Editing a nanobody against a MaoC family dehydratase

The target is a MaoC family dehydratase from Pseudomonadota: MPHAKSGNFCAFTFDNAREFVGREIGVTAWHRVTQDQVDRFADVTRDHDWMHVDPERARRELPYGGTISFGFYTLSLLTAFSHEVGLWPDGAGYGLNYGLNRVRWMAPVPVGSRIRGRFVLEAFDPHPSGGYLSTTRATVEIEGEEKPAMVAEWLGLFMRGADAA

The starting binder is a nanobody: QVQLVESGGALVQPGGSLRLSCAASGFTLISYATRWYRQAPGKEREWVAGMKGREGETSYEDSVKGRFTISRDDARNTVYLQMNSLKPEDTAVYYCNVNIGRSYWGQGTQVTVSS

In silico complex, binder last:
């Protein structure tokens, strides 16, 4: 098998999740990173570094043909990507973005590039809170590039809902 | 307020067809994976079909492949399940589902396949 089986289930449940440990559990469509998105992120985070928000200067002074996205914008997209592919176990009463063990940004994302999220389930274990702790390796790929934009080990804490019993 | 409302369930003869609808409100379907489940009396709820957000890769439970098709109308914020070549074992209450911080389910729609 050249790859872990991808994308054929949107029925990731508390009962079946452990069957998919070590497997790819979701891949998103390609999403274009636009200057408008980056500008809005700059406004919200109050970080207007010219590398992100000044296309004319970036075109002259950077080797990327223009501005680059924020590493933290790429990280923030993991939640939207997880919704797109349905990473949350069906029957959850609630879930928490529990943390990250590590994050590495491997390559800058030039504005105008397309990116996608690729998710491999690494663990799904009982947690002392009474819920389940998922560990997911999230890779954000850049179309046409060998190096990913980012690799993260992402923790989610999921509580079974009342109607799941 | 996230809501899902299924409709289209009916009594139908074996070999017949039926289209179920799930109207969504409080969120935009295009951003989320959506699913159809079904539950027959005395049985556990089982996954039937799913569709990723955006470009919408689809997947199906083996017993319905080639007979059922999940699709989405973004303008109406509605997901569909087209069911063809229906069999008595397809008799169940059908539910649509989305996960947004928790699982949301519709009220269900009854499909009965009987001669």
């Amino acid at each position: 098998m050249p790859h872990a089986k991808s994308g054929n289930f949107c029925a990731f449940t508390f009962d079946n999740a452990r069957e998919f440990v070590g497997r790819e559990i979701g891949v998103t469509a390609w999403h274009r990173v636009t200057q408008d998105q980056v500008d809005r992120f700059a406004d919200v985070t109050r970080d207007h570094d010219w590398m992100h928000v000044d296309p004319e200067r970036a075109r002259r002074e950077l080797p990327y043909g223009g501005t680059i996205s924020f590493g933290f914008y790429t990280l923030s997209l993991l939640t939207a990507f997880s919704h797109e592919v349905g990473l949350w176990p069906d029957g959850a009463g609630y879930g928490l973005n529990y943390g990250l063990n590590r994050v590495r940004w491997m390559a800058p994302v030039p504005v105008g590039s397309r990116i996608r999220g690729r998710f491999v389930l690494e663990a799904f274990d009982p947690h002392p809170s009474g819920g389940y702790l998922s560990t997911t390796r999230a890779t954000v790929e850049i179309e046409g590039e060998e190096k990913p934009a980012m690799v993260a080990e992402w923790l989610g804490l999921f509580m079974r809902g009342a109607d799941a019993a | 307020q996230v809501q899902l409302v299924e409709s289209g369930g009916a009594l139908v003869q074996p070999g017949g067809s039926l289209r179920l609808s799930c109207a969504a409100s409080g969120f935009t379907l295009i951003s989320y994976a959506t699913r159809w489940y079904r539950q027959a009396p005395g049985k556990e709820r089982e996954w039937v079909a799913g569709m990723k957000g955006r470009e919408g890769e689809t997947s199906y439970e083996d017993s319905v492949k080639g007979r059922f098709t999940i699709s989405r109308d973004d303008a109406r914020n509605t997901v569909y399940l087209q069911m063809n070549s229906l069999k008595p074992e397809d008799t169940a209450v059908y539910y649509c589902n989305v996960n947004i911080g928790r699982s949301y389910w519709g009220q269900g729609t009854q499909v009965t396949v009987s001669s």

Residues are numbered sequentially along each chain, without an antibody numbering scheme. The site on the target includes a helix carrying His83, Glu84 and Val85, the following loop from Gly86 to Ala92, and a strand from Gly93 to Gly95. The target's Asn8 to Cys10 loop and residues between Ile25 and His31 complete it.

Of the nanobody's three binding loops, CDR1 and CDR2 hydrogen-bond to the backbone of the helix, while CDR3 follows the loop and strand beyond it. Each step edits the working design, meaning the best one so far. All structures and binding changes are computed predictions, and none is measured.

The first step, Arg35Gln in CDR1, gives a large predicted loss. Arg35 hydrogen-bonds to the backbone of target Cys10 and Gly86 and forms a salt bridge with target Asp90. Glutamine is shorter and uncharged, so it probably cannot span these partners, although the variant cannot be placed reliably enough to check. Arg35 stays.

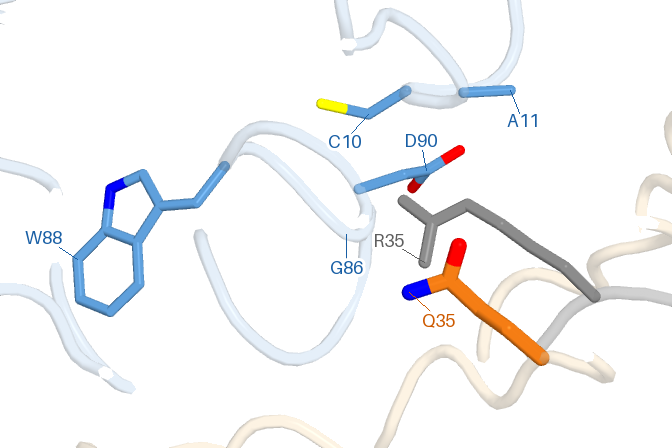
Arg35Gln, with the old side chain in gray, the new one in orange, and target residues including Cys10, Gly86 and Asp90 in blue. The close-ups each come from a single predicted structure, whose polar contacts are dashed; the discussion ignores those that don't recur across predictions.

The next step combines Tyr32Arg in CDR1 with Lys52Tyr and Gly53Phe in CDR2, and the predicted loss is large. In the working design, Tyr32 rests against target His83, Lys52 reaches the backbone of target Val27, and Gly53 makes a main-chain hydrogen bond with target Glu84. The variant has no dependable binding geometry. Aromatic rings may crowd the close approach of CDR2 to the helix, but no single edit can be blamed, and all are discarded.

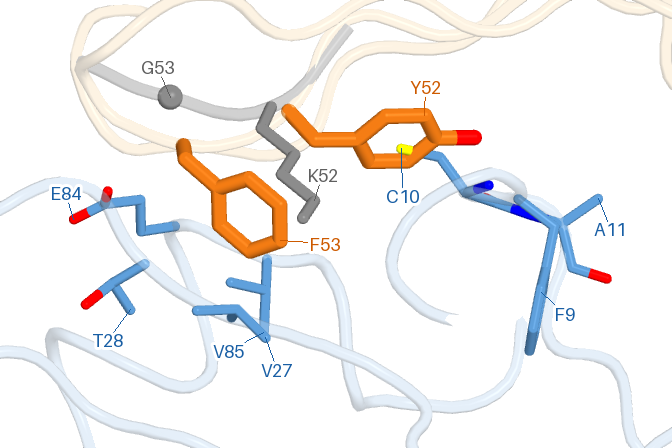
Lys52Tyr and Gly53Phe, laid onto the earlier design's pose, near target Phe9, Val27, Glu84 and Val85.

Arg54Tyr, in CDR2, brings a predicted gain. Both side chains lie against target His31 and Glu84, so the partners alone do not explain it. A flat, fairly rigid ring may cover this patch better than a flexible arginine, even with an acidic residue nearby. Tyr54 enters the working design.

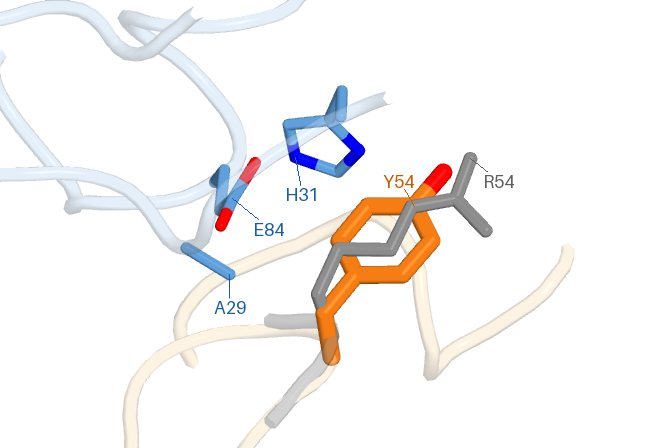
Arg54Tyr beside target Ala29, His31 and Glu84.

With Ser59Thr in CDR2, predicted binding is essentially unchanged. Serine only grazes target Phe9, whereas threonine, with its extra methyl group, settles against it. An added contact need not improve an interface, and Ser59 is retained.

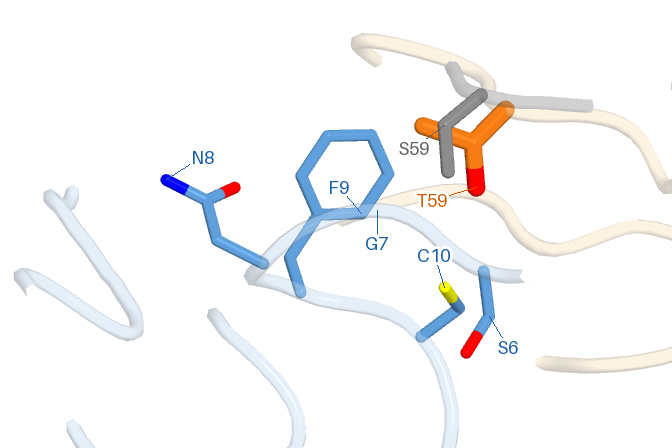
Ser59Thr beside the target segment from Ser6 to Cys10.

Lys52Arg, in CDR2, yields a predicted gain. Lysine touches target Phe9 and Val85 and hydrogen-bonds to the backbone of target Val27. Arginine remains against Val85 and bonds instead to the backbone of target Ile25 and Val85. Its broad guanidinium group can donate hydrogen bonds in several directions, which plausibly lets it link strand and helix.

Elsewhere, binder Asn99 gains a hydrogen bond to target Trp88 and binder Arg102 meets target Tyr94. Binder Arg35 gives up its salt bridge with target Asp90, so that pairing appears dispensable. Arg52 is carried forward with Tyr54.

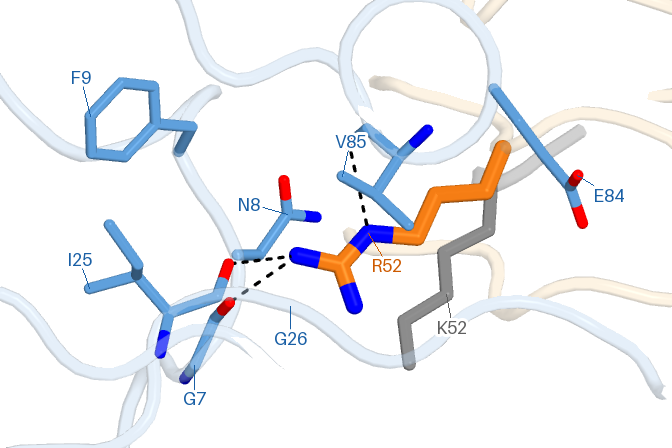
Lys52Arg among target Phe9, Ile25, Gly26 and Val85.

Ser31Phe, in CDR1, produces a predicted loss. Either residue holds target Glu84 through a hydrogen bond between backbones, and the ring finds no partner of its own. Leaving a hydrophobic group exposed may be unfavorable, and the recently gained contacts with target Trp88 and Tyr94 also disappear. The edit is dropped.

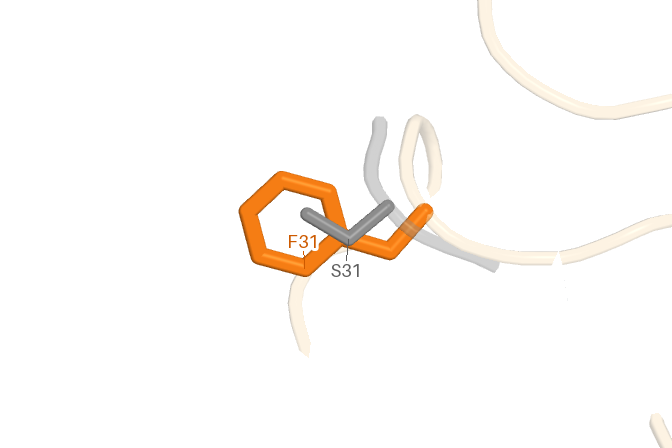
Ser31Phe, with no target residue close enough to be drawn.

Arg102Met, in CDR3, leaves the prediction about level. Methionine lies against target Tyr94 just as arginine does, suggesting that this contact uses the length of the side chain more than its charge. The working design keeps Arg102 at this step.

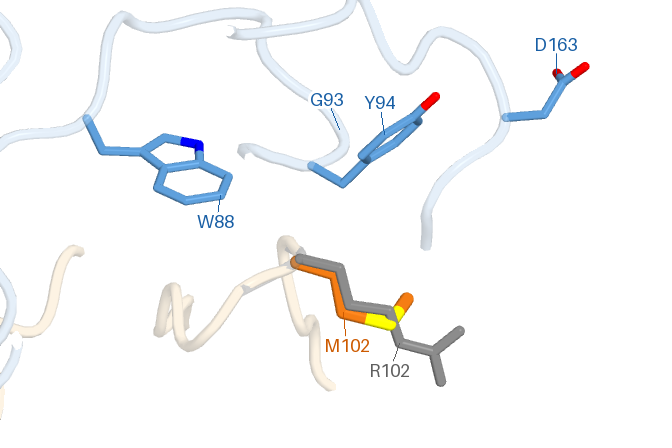
Arg102Met near target Trp88, Gly93, Tyr94 and Asp163.

Together, Ala33Val, Tyr54Arg and Arg102Gly, one in each CDR, cause a large predicted loss. Val33 presses on target Phe9 and Gly86 but lacks alanine's main-chain hydrogen bond to target His83. Arg54 still touches target His31 and Glu84 and adds Ala29, though it reverses an earlier favorable edit. Gly102 has no side chain to offer target Tyr94. Any of these changes could contribute, and none is kept.

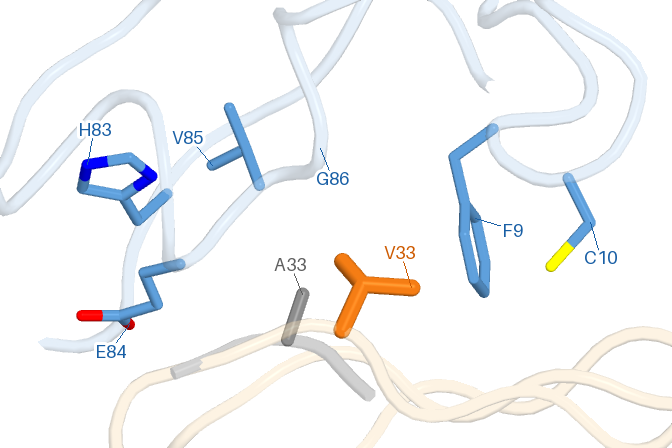
Ala33Val among target Phe9, Cys10 and His83 to Gly86.

Combining Ser31Asn in CDR1 with Ile100Ala and Arg102Met in CDR3 gives a predicted gain. Asn31 preserves the backbone bond to target Glu84, and Met102 preserves the contact with target Tyr94. Ala100 sits against target His83, which the larger isoleucine scarcely reaches, perhaps because a small side chain lets the loop move closer.

New contacts also form between binder Arg35 and the backbone of target Phe9, and between binder Ser103 and target Trp88. Arg45, in the nanobody framework, makes a salt bridge with target Asp90. Arg102Met alone is neutral, which points toward the other edits or the combination without separating them. All three join the working design.

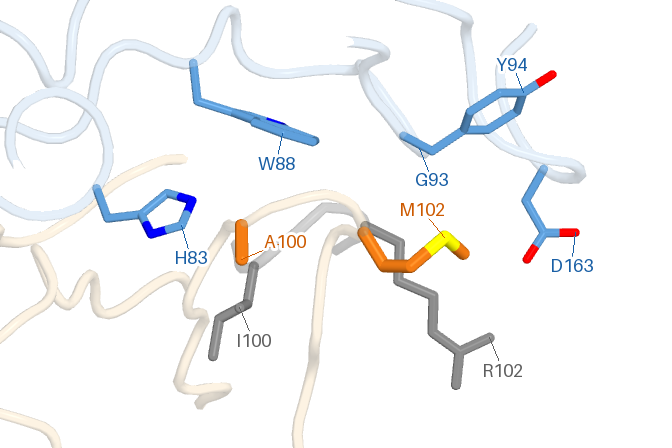
Arg102Met and Ile100Ala with target His83, Trp88, Gly93 and Tyr94.

Tyr32Phe, Arg52Asn and Gly53Val, across CDR1 and CDR2, lead to a large predicted loss. The original residues all engage the target helix, at His83, Val85 and Glu84 respectively, and the variant finds no trustworthy placement. Asparagine is probably too short to replace arginine's bridge to the strand, and valine may not fit where glycine does. These remain inferences, and the working design is unchanged.

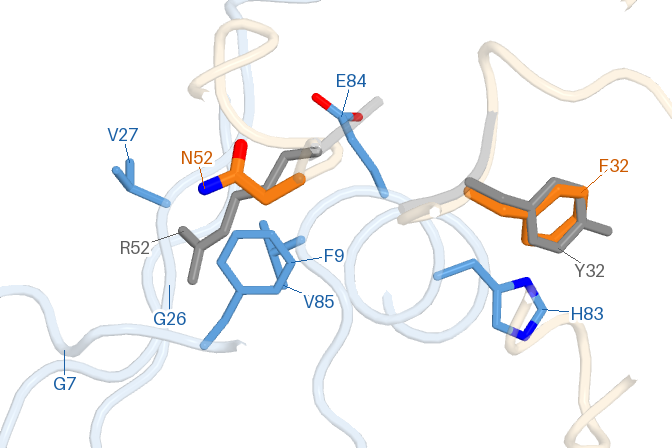
Arg52Asn and Tyr32Phe, laid onto the earlier design's pose, near target Phe9, Val27, His83 and Val85.

Gly101Asp, in CDR3, makes no appreciable difference to predicted binding. The hydrogen bond to target Gly95 uses only main-chain atoms and survives the edit. There seems to be room for a side chain here, but aspartate adds nothing, so Gly101 remains.

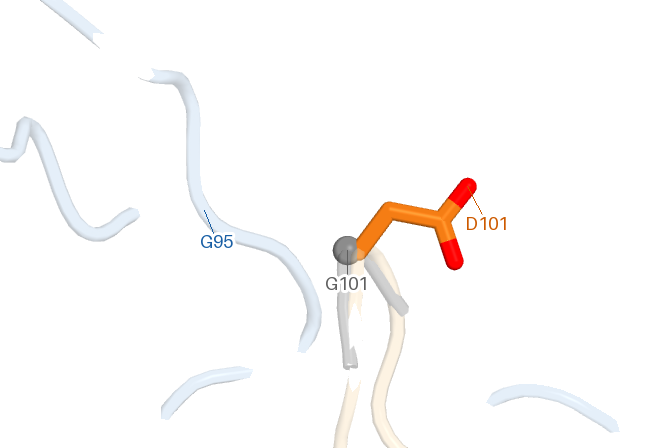
Gly101Asp beside target Gly95.

For Arg52Tyr, in CDR2, the result is a large predicted loss. Arg52 lies against target Phe9 and Val85 while bonding to the backbone of target Ile25 and Val85. With tyrosine, the modelled complex is too uncertain to read contacts from. This single edit shows how sensitive the position is: a rigid ring apparently cannot replace the flexible, positively charged donor that lysine or arginine supplies. Arg52 stays.

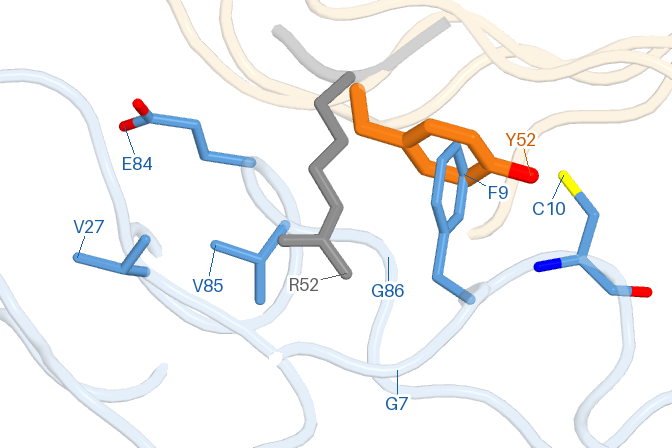
Arg52Tyr, laid onto the earlier design's pose, near target Phe9, Val27 and Val85.

Ser103Asn, in CDR3, results in a predicted loss. Serine nestles against target Trp88 and Gly93 and pairs its backbone with that of Gly93. Asparagine keeps the Gly93 contacts and adds a hydrogen bond to the backbone of target Ala92, but it leaves Trp88, and the salt bridge from binder Arg45 is lost. The extra hydrogen bond seems not to compensate, and the edit is set aside.

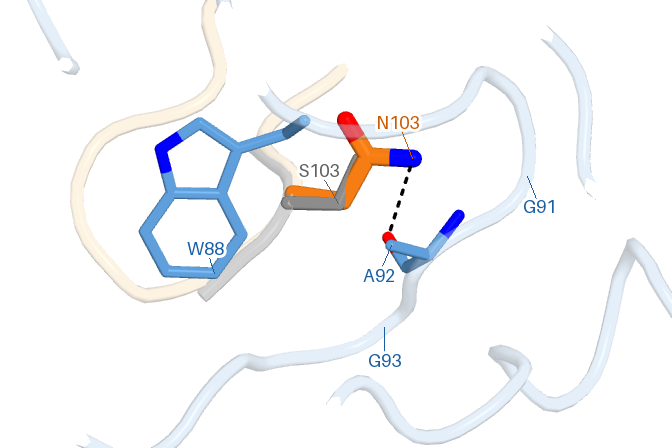
Ser103Asn with target Trp88, Gly91, Ala92 and Gly93.

At the same position, Ser103Lys gives a predicted loss. Lysine forms its own salt bridge with target Asp90, while that of binder Arg45 disappears. Serine's contacts with target Trp88 and Gly93 go too, as does the bond from binder Asn99 to Trp88. Reaching the charge apparently costs the close fit along the loop, so serine is kept.

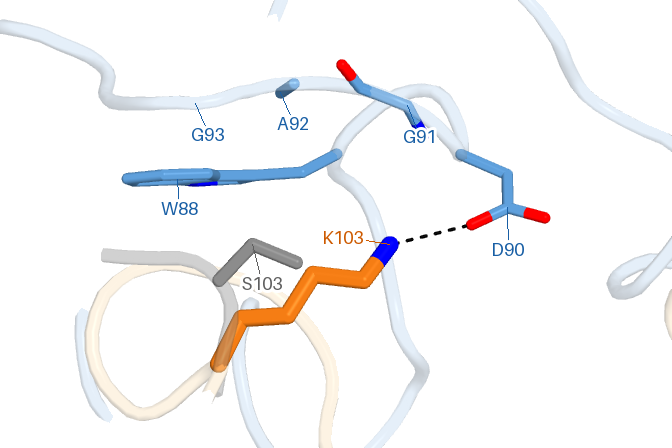
Ser103Lys with target Trp88, Asp90 and Gly93.

Ser103Leu also registers a predicted loss. Leucine retains the backbone bond to target Gly93 and leans on target Ala92, but contact with target Trp88 is again missing, along with the bond to it from binder Asn99. Polar, charged and hydrophobic replacements all fare worse, which suggests that their shared feature, greater size, is the difficulty. Ser103 remains.

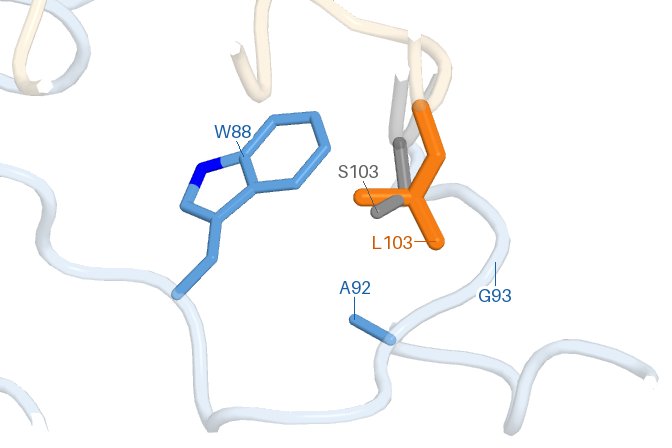
Ser103Leu with target Trp88, Ala92 and Gly93.

In CDR1, Tyr32Trp brings a predicted loss. Both rings rest on target His83, but more distant links break: binder Arg35 to the backbone of target Phe9, binder Arg45 to target Asp90, and the hydrogen bond from binder Asn99 to target Trp88. The larger indole may shift how the nanobody sits. Tyr32 is retained.

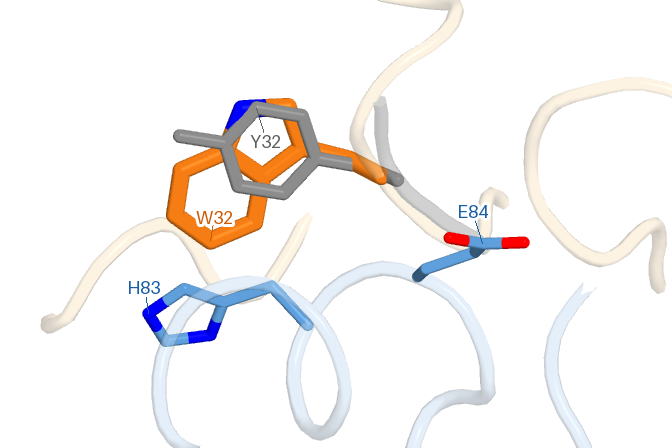
Tyr32Trp beside target His83 and Glu84.

Ala33Trp, Gly53Asn and Gly101Ser, one in each CDR, together give a large predicted loss. The original small residues make main-chain hydrogen bonds with target His83, Glu84 and Gly95 respectively, and no reliable arrangement emerges for the variant. Since position 101 tolerates aspartate, crowding at 33 or 53 is the likelier cause, though neither is tested alone. The edits are discarded.

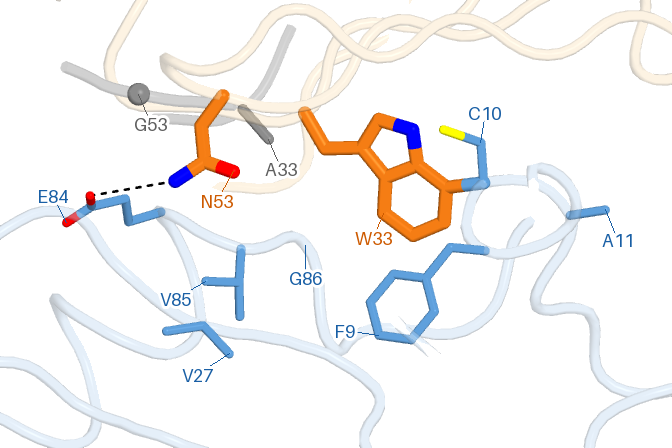
Ala33Trp and Gly53Asn near target Phe9, Val27, Glu84 and Val85.

Ser59Gly, in CDR2, leaves predicted binding much as it is. Serine by now hydrogen-bonds to target Asn8, whereas glycine merely brushes target Phe9. The salt bridge from binder Arg45 also goes, while binder Ala33 and Trp47 pick up contacts with target Phe9 and Ala11. Neither lost interaction seems essential, which cautions against blaming the earlier losses on that salt bridge alone. Ser59 stays.

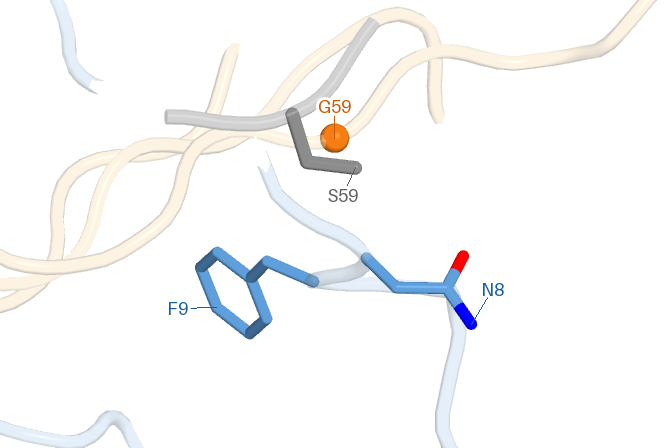
Ser59Gly beside target Asn8 and Phe9.

The best design overall carries Ser31Asn, Lys52Arg, Arg54Tyr, Ile100Ala and Arg102Met, and shows a large predicted gain over the start.

Its sequence is: QVQLVESGGALVQPGGSLRLSCAASGFTLINYATRWYRQAPGKEREWVAGMRGYEGETSYEDSVKGRFTISRDDARNTVYLQMNSLKPEDTAVYYCNVNAGMSYWGQGTQVTVSS

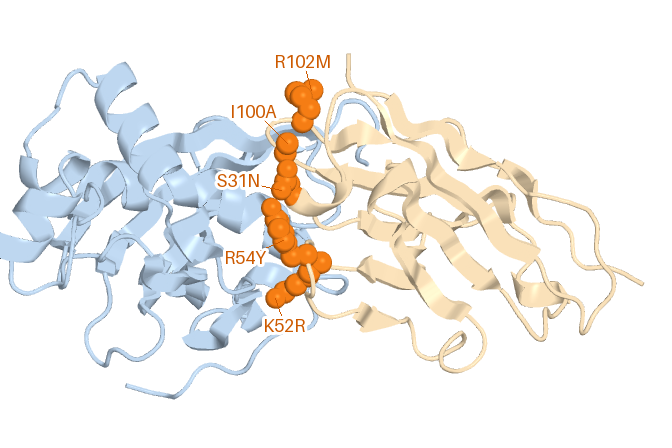
The whole final complex, with the target in pale blue, the binder in pale orange and the side chains that differ from the start as orange spheres.

Against this target, the predictions favor a binder whose backbone comes close enough to hydrogen-bond with the target's own, through binder positions 31, 33 and 53 at the helix and 101 and 103 at the strand. Around these bonds they favor long, positively charged donors, with Arg35 reaching the backbone of target Phe9 and Gly86, and Arg52 that of target Ile25 and Val85. Tyrosine suits position 54, against target His31 and Glu84, and position 32, against target His83.

In CDR3, the predictions favor a small serine at 103 beside target Trp88, with the bond from binder Asn99 to that tryptophan intact. Either methionine or arginine serves at 102 against target Tyr94. Ala100, like Asn31 in CDR1, is supported only as part of a combination, while binder positions 59 and 101 tolerate the single edits tried without benefit.

The predictions disfavor glutamine at binder position 35, tyrosine at 52, phenylalanine at 31, tryptophan at 32 and larger side chains at 103. They also argue for keeping Ala33 and Gly53 small, although that evidence comes only from combined edits. An added hydrogen bond or salt bridge appears to be a poor trade when it costs the close fit at target Trp88.